# A helical minibinder on a VapC family toxin

The surface this binder covers is a patch of helices and loops on a VapC family toxin, from a type II toxin-antitoxin system of an Acidimicrobiia bacterium. The patch mixes aliphatic side chains with aspartates and arginines. The 75-residue minibinder lays helix 1 across it and reaches in with helix 3.

Target sequence: MRFVILLDTHVLVWCATGDTTRMSSARMDQIDAAIIEGQAGVSAATFWELELLRRKPANKSLRLPPTANLRLRLLSDGLREIAPTGDLMVRAVQLEDEGFHKDPMDRMIVATALQGGFQLATADAQIIAWANHTGRLELFDVQKD

Starting binder: SDKERAEEVAKPFRKEAIKELAEDILELVKEKGLKDFDVGKVYELLDKAAENPTNKELRAIYKELSKLYAEAENA

Every structure and every verdict on binding here comes from computation, with nothing measured. Each step makes one or more swaps in the template, meaning the best design so far. Target residues are always marked as such, and the rest belong to the binder.

## The middle of helix 1

Step 1. The A17->Y variant is one to drop, as it is predicted to bind far worse. A17 sits against target T17 and R63, and with tyrosine there the binder can no longer be placed reliably. A space that suits a methyl group probably cannot take an aromatic ring.

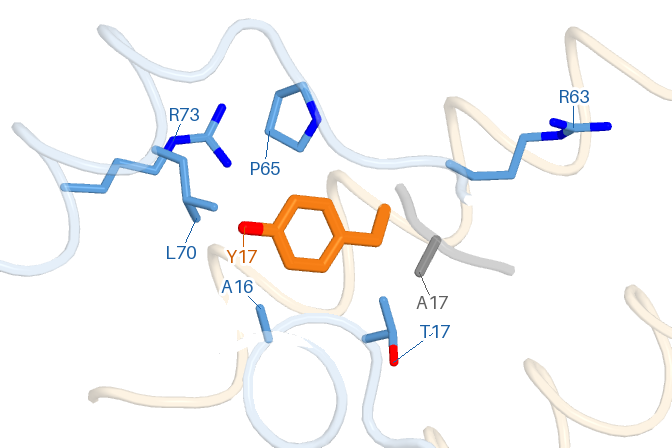
A17->Y near target T17, R63 and P65, with the old side chain gray, the new one orange and target residues blue. Each close-up shows one of several predicted models, with close polar atoms joined by dashes; the text goes by what most predictions agree on, which may be fewer bonds.

Step 2. Should R14->Y be made, predicted recognition of the target deteriorates sharply. R14 forms a salt bridge with target D32, hydrogen-bonds to the backbone of target C15 and lies along target T17 and G18. The variant has no dependable binding mode, plausibly because tyrosine lacks both the charge and the flexible reach of arginine.

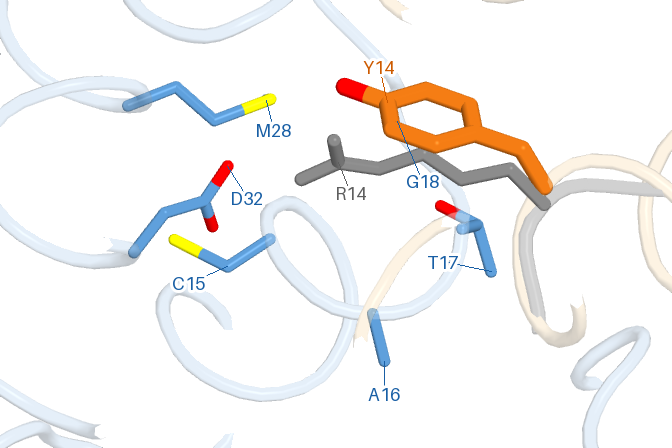
R14->Y, overlaid on the template's pose, with target C15, T17, G18 and D32.

Step 3. Given A17->Q, the variant is expected to fall far short of the template. The fit against target T17 and R63 again gives way to an uncertain placement. Since a flexible amide fares as poorly as a ring, size looks like the common problem.

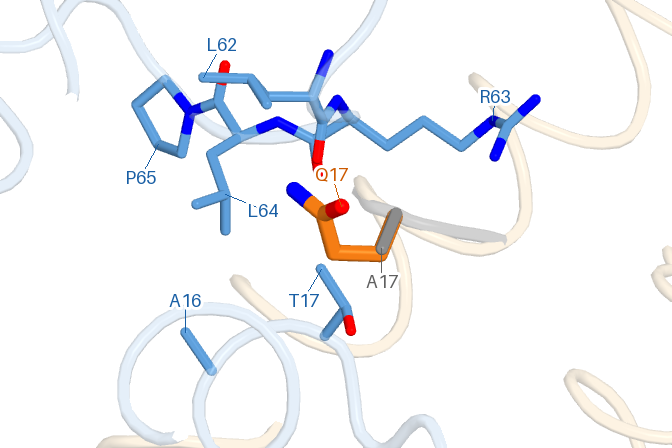
A17->Q, superposed on the template's pose, with target T17, R63 and P65.

Step 4. P12->E seems not to matter for predicted binding. The proline only grazes target R73, whereas the glutamate forms a salt bridge with it, as E16 now does too. Meanwhile R5 stops resting on target I36. Surface ion pairs often do little more than repay their desolvation, which may be the case here. The template keeps proline.

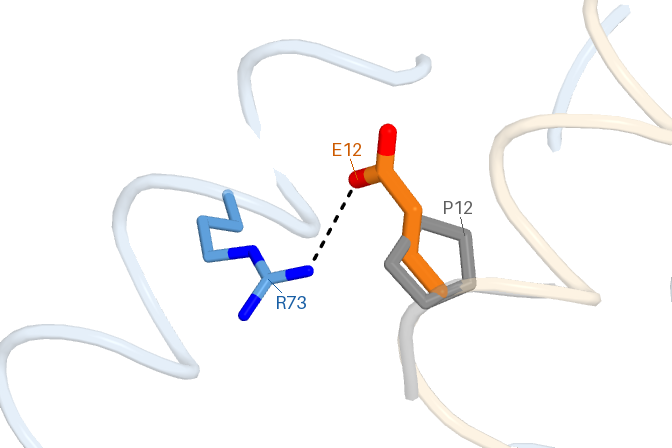
P12->E beside target R73.

## Helix 3 and the loop bearing target R63

Step 5. The R59->N variant is modelled as a much poorer binder and is set aside. From helix 3, R59 lies across target G18, T20 and M28, hydrogen-bonds to target S25 and pairs with target D29. Asparagine yields no trustworthy complex, and is presumably too short, as well as uncharged, to stand in.

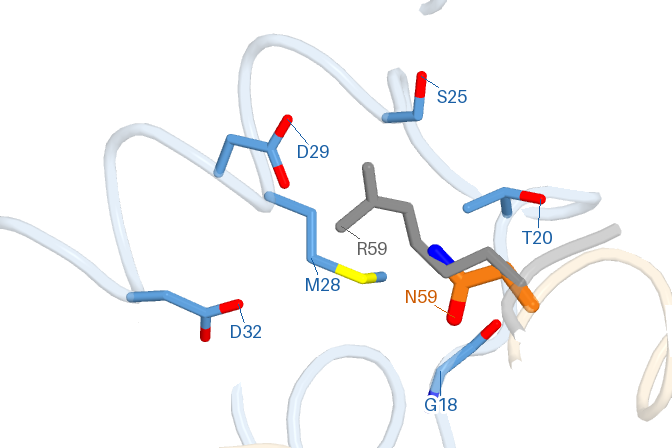
R59->N among target T20, S25, M28 and D29.

Step 6. With E20->I in helix 1, recognition is predicted to continue essentially unaltered. Either side chain leans on target R63, so the negative charge appears dispensable. Other contacts shuffle, with V9 moving from target D77 to target D32 and L21 leaving target R63. The swap is not kept.

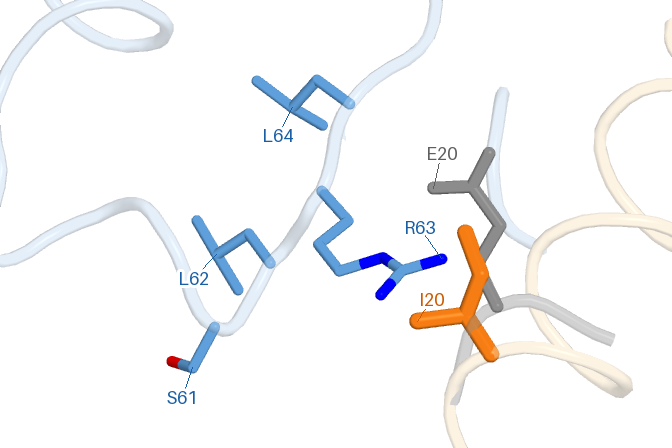
E20->I beside target L62, R63 and L64.

Step 7. Given R59->L, expected binding falls far below the template's. Leucine could in principle mimic the aliphatic stem of arginine, but it offers nothing polar to target S25 or D29, and no convincing arrangement emerges. Taken with the asparagine result, this suggests that the site needs length and a charged tip.

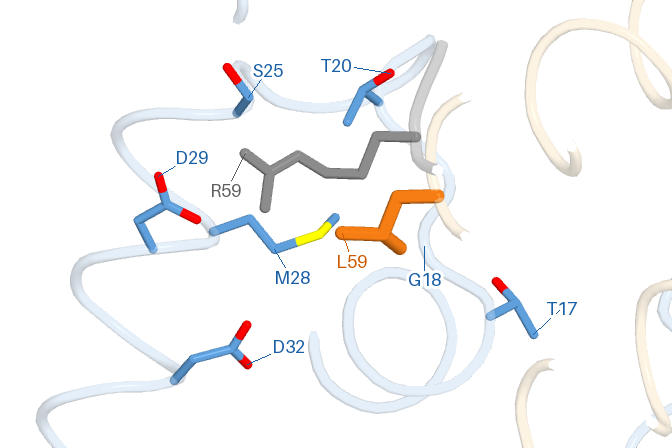
R59->L with target G18, S25, M28 and D29.

Step 8. L21->F, in helix 1, seems to help predicted binding a great deal, and the variant becomes the template. Both residues contact target R63, but a flat ring may make a better partner for arginine, perhaps through a cation-pi interaction. Elsewhere, V9 picks up target D32 and Y62 picks up target G18.

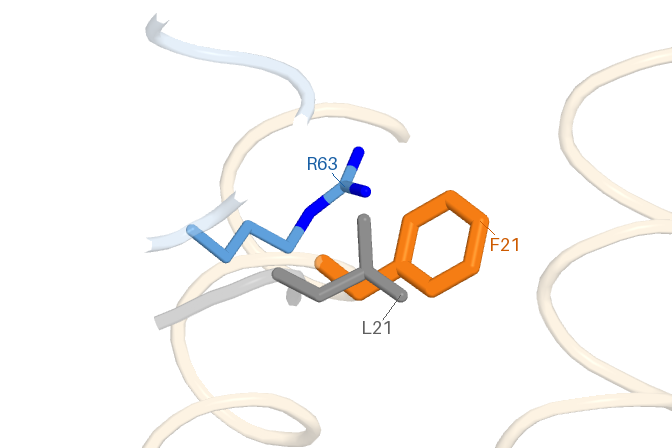
L21->F against target R63.

## The first turns of helix 1

Step 9. The A6->V variant is predicted to bind worse and is dropped. Alanine just brushes target D32, A33 and I36, while valine presses on target A33 and I36, and D2 is no longer near the like charge of target E37. These contacts do not explain the loss. Valine's lower helix propensity might contribute.

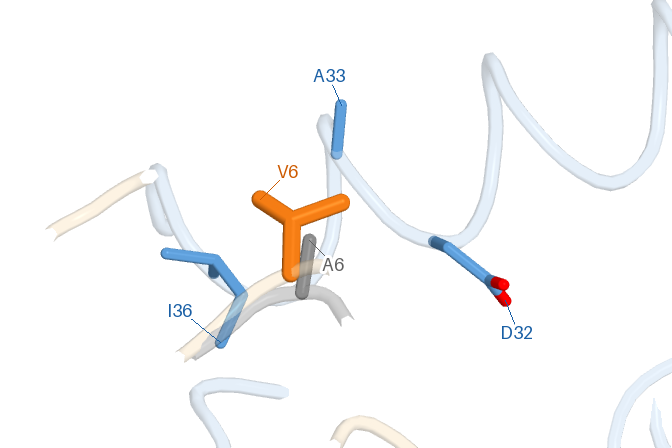
A6->V facing target D32, A33 and I36.

Step 10. Should D2->M be made, modelled recognition deteriorates. D2 rests on target I36, close to the negative charge of target E37. Methionine removes that repulsion and touches both residues, so the contacts give no reason for the decline. Aspartate stays.

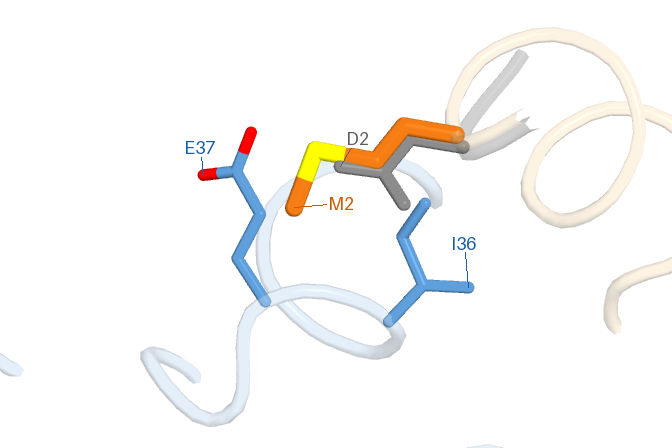
D2->M next to target I36 and E37.

Step 11. Given A10->F, the variant is expected to surpass the template in binding, and it takes over that role. Alanine hardly reaches target C15, A16 and D77. The phenyl ring settles among target L12, C15, A16, D32, I35, L70 and L74, and R14 gains a main-chain hydrogen bond with target A16. The likely benefit is that a largely hydrophobic pocket is now filled.

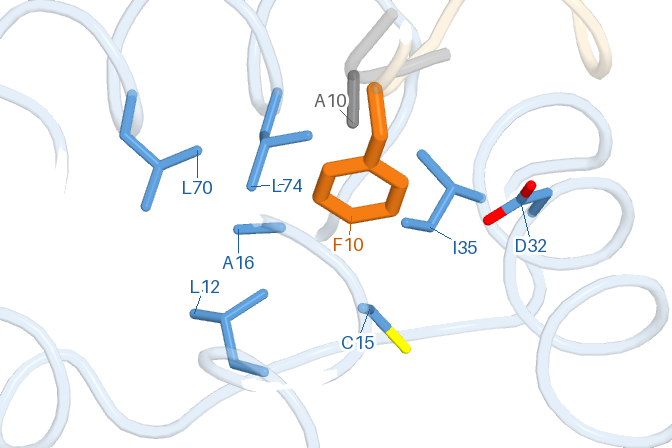
A10->F among target L12, C15, A16, I35, L70 and L74.

Step 12. A6->V, now on the template carrying F10, again seems to hurt predicted binding. Valine keeps alanine's contact with target D32 and adds target I36. Although R59 gains a salt bridge to target D32, D2 leaves target I36, V9 leaves target I35 and E8 loses its backbone hydrogen bond to target R73. The extra bulk may shift this end of the helix.

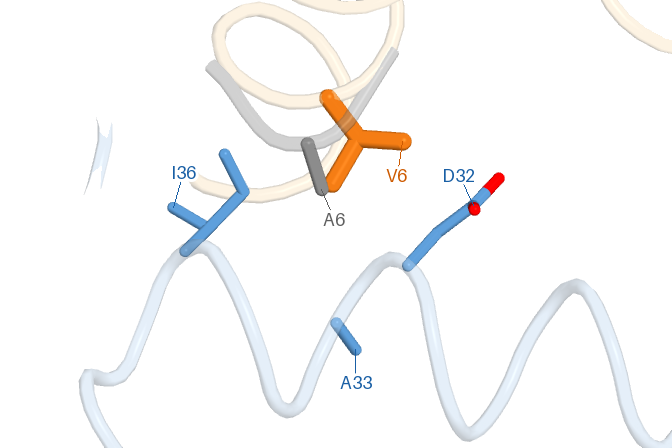
A6->V alongside target D32, A33 and I36.

Step 13. The F10->W variant is discarded, with far weaker computed binding. The indole hydrogen-bonds to target D32 and keeps much of the packing, but loses target L12 and L70. It is probably too large to seat as phenylalanine does, and the new hydrogen bond apparently cannot compensate.

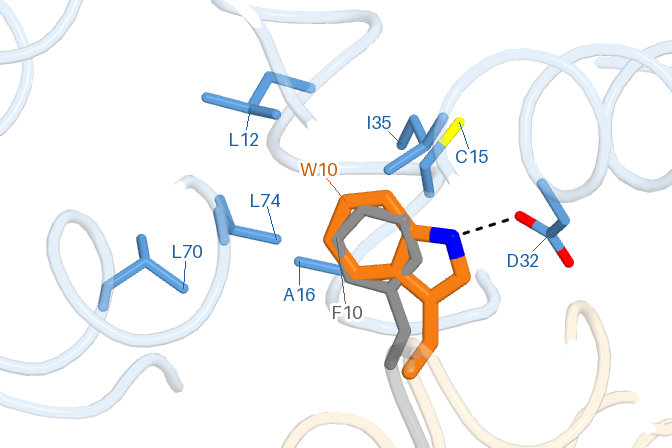
F10->W with target L12, D32, I35, L70 and L74.

Step 14. If D2->T and A6->P are made together, recognition is predicted to decline. Threonine gives up target I36 without finding a lasting partner, proline trades target D32 for target I36, and R5, E8 and V9 all shed contacts. Proline may distort the helix, but the two effects cannot be separated, and neither swap is kept.

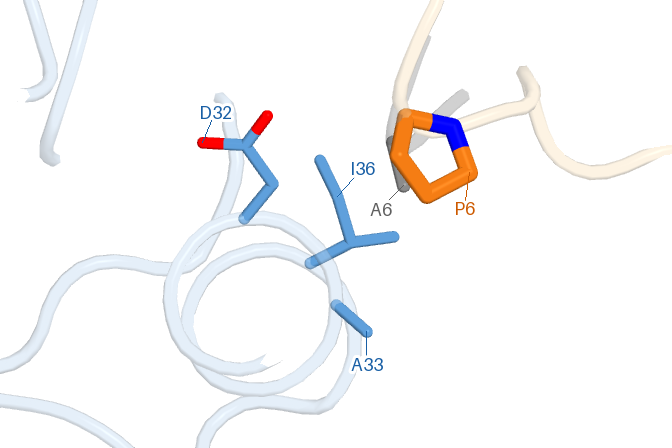
A6->P near target D32, A33 and I36.

## The flanks of the interface

Step 15. Given F21->W, the variant is expected to trail the template by a wide margin. Tryptophan still lies against target R63. On helix 3, K63 reaches target T21, and R59 loses its packing against target S25 while gaining a salt bridge to target D32. These modest shifts do not account for so large a drop.

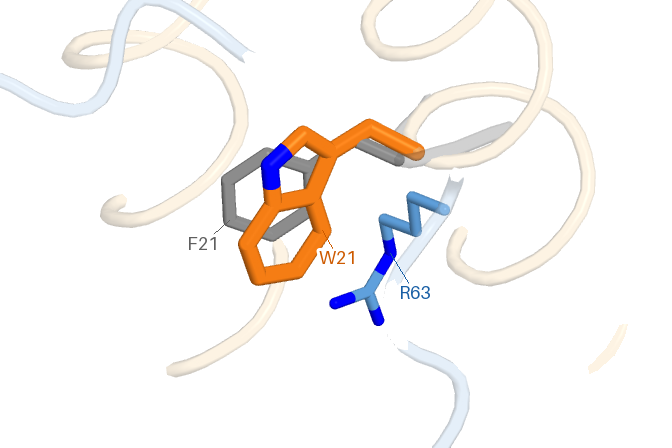
F21->W beside target R63.

Step 16. E20->Q with S66->N seems to help predicted binding, and both enter the template. Glutamine rests on target R63 as glutamate does. On helix 3, serine only skims target T21, whereas the longer asparagine hydrogen-bonds to it, and Y62 lets go of target G18. The new bond is a plausible source of the gain, but neither swap is tested alone.

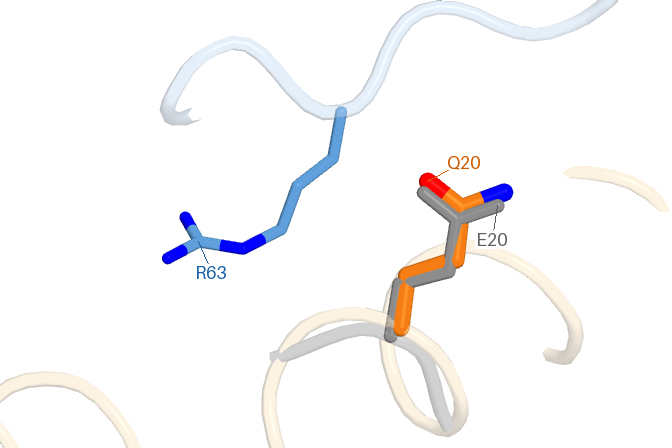
E20->Q next to target R63.

Step 17. The variant with A6->Q and Q20->I is modelled to bind worse and is not carried forward. Q6 adds target I36 to alanine's contacts with target D32 and A33, and I20 keeps target R63 while adding target L64. However, F10 loses target L12 and V9 loses target I35. Position 6 is the likelier cause, since isoleucine at 20 makes little difference in step 6, though that comparison is with glutamate on another template.

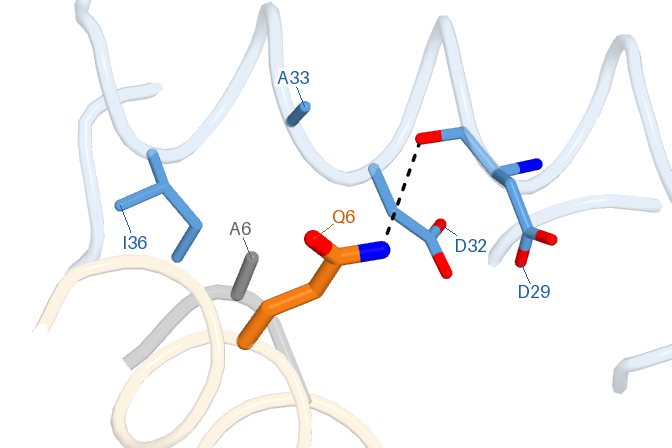
A6->Q with target D29, D32, A33 and I36.

## The interface as a whole

The best design is the one from step 16. It carries A10->F, E20->Q, L21->F and S66->N, has a confidently modelled interface, and is predicted to bind far better than the starting binder.

Final binder: SDKERAEEVFKPFRKEAIKQFAEDILELVKEKGLKDFDVGKVYELLDKAAENPTNKELRAIYKELNKLYAEAENA

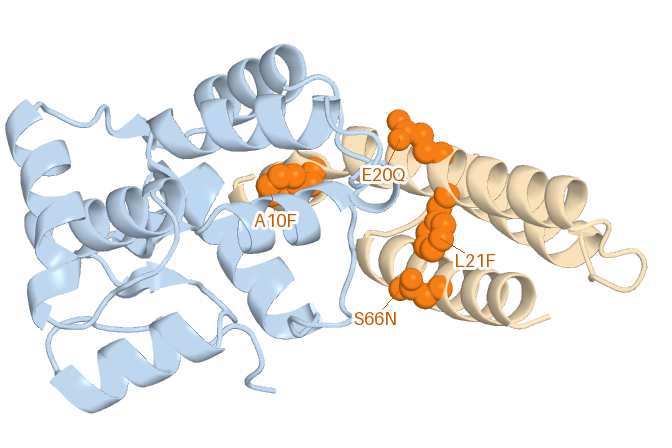
The final complex, with the target pale blue, the binder pale orange and the side chains that differ from the start as orange spheres.

The predictions favor phenylalanine at position 10, in the pocket lined by target L12, C15, I35 and L74, and at position 21, against target R63. They favor arginine at 14 and 59, where it combines packing and hydrogen bonding with salt bridges to target D32 and D29, respectively. Q20 and N66 are favored as a pair. F13, against target P65, L70 and R73, and D24, paired with target R63, also form part of the interface, though no step tests them.

Alanine is preferred at 17, strongly, and at 6. By these predictions, the things to avoid are extra bulk at those two sites, tryptophan at 10 or 21, methionine at 2, and neutral replacements for R14 or R59.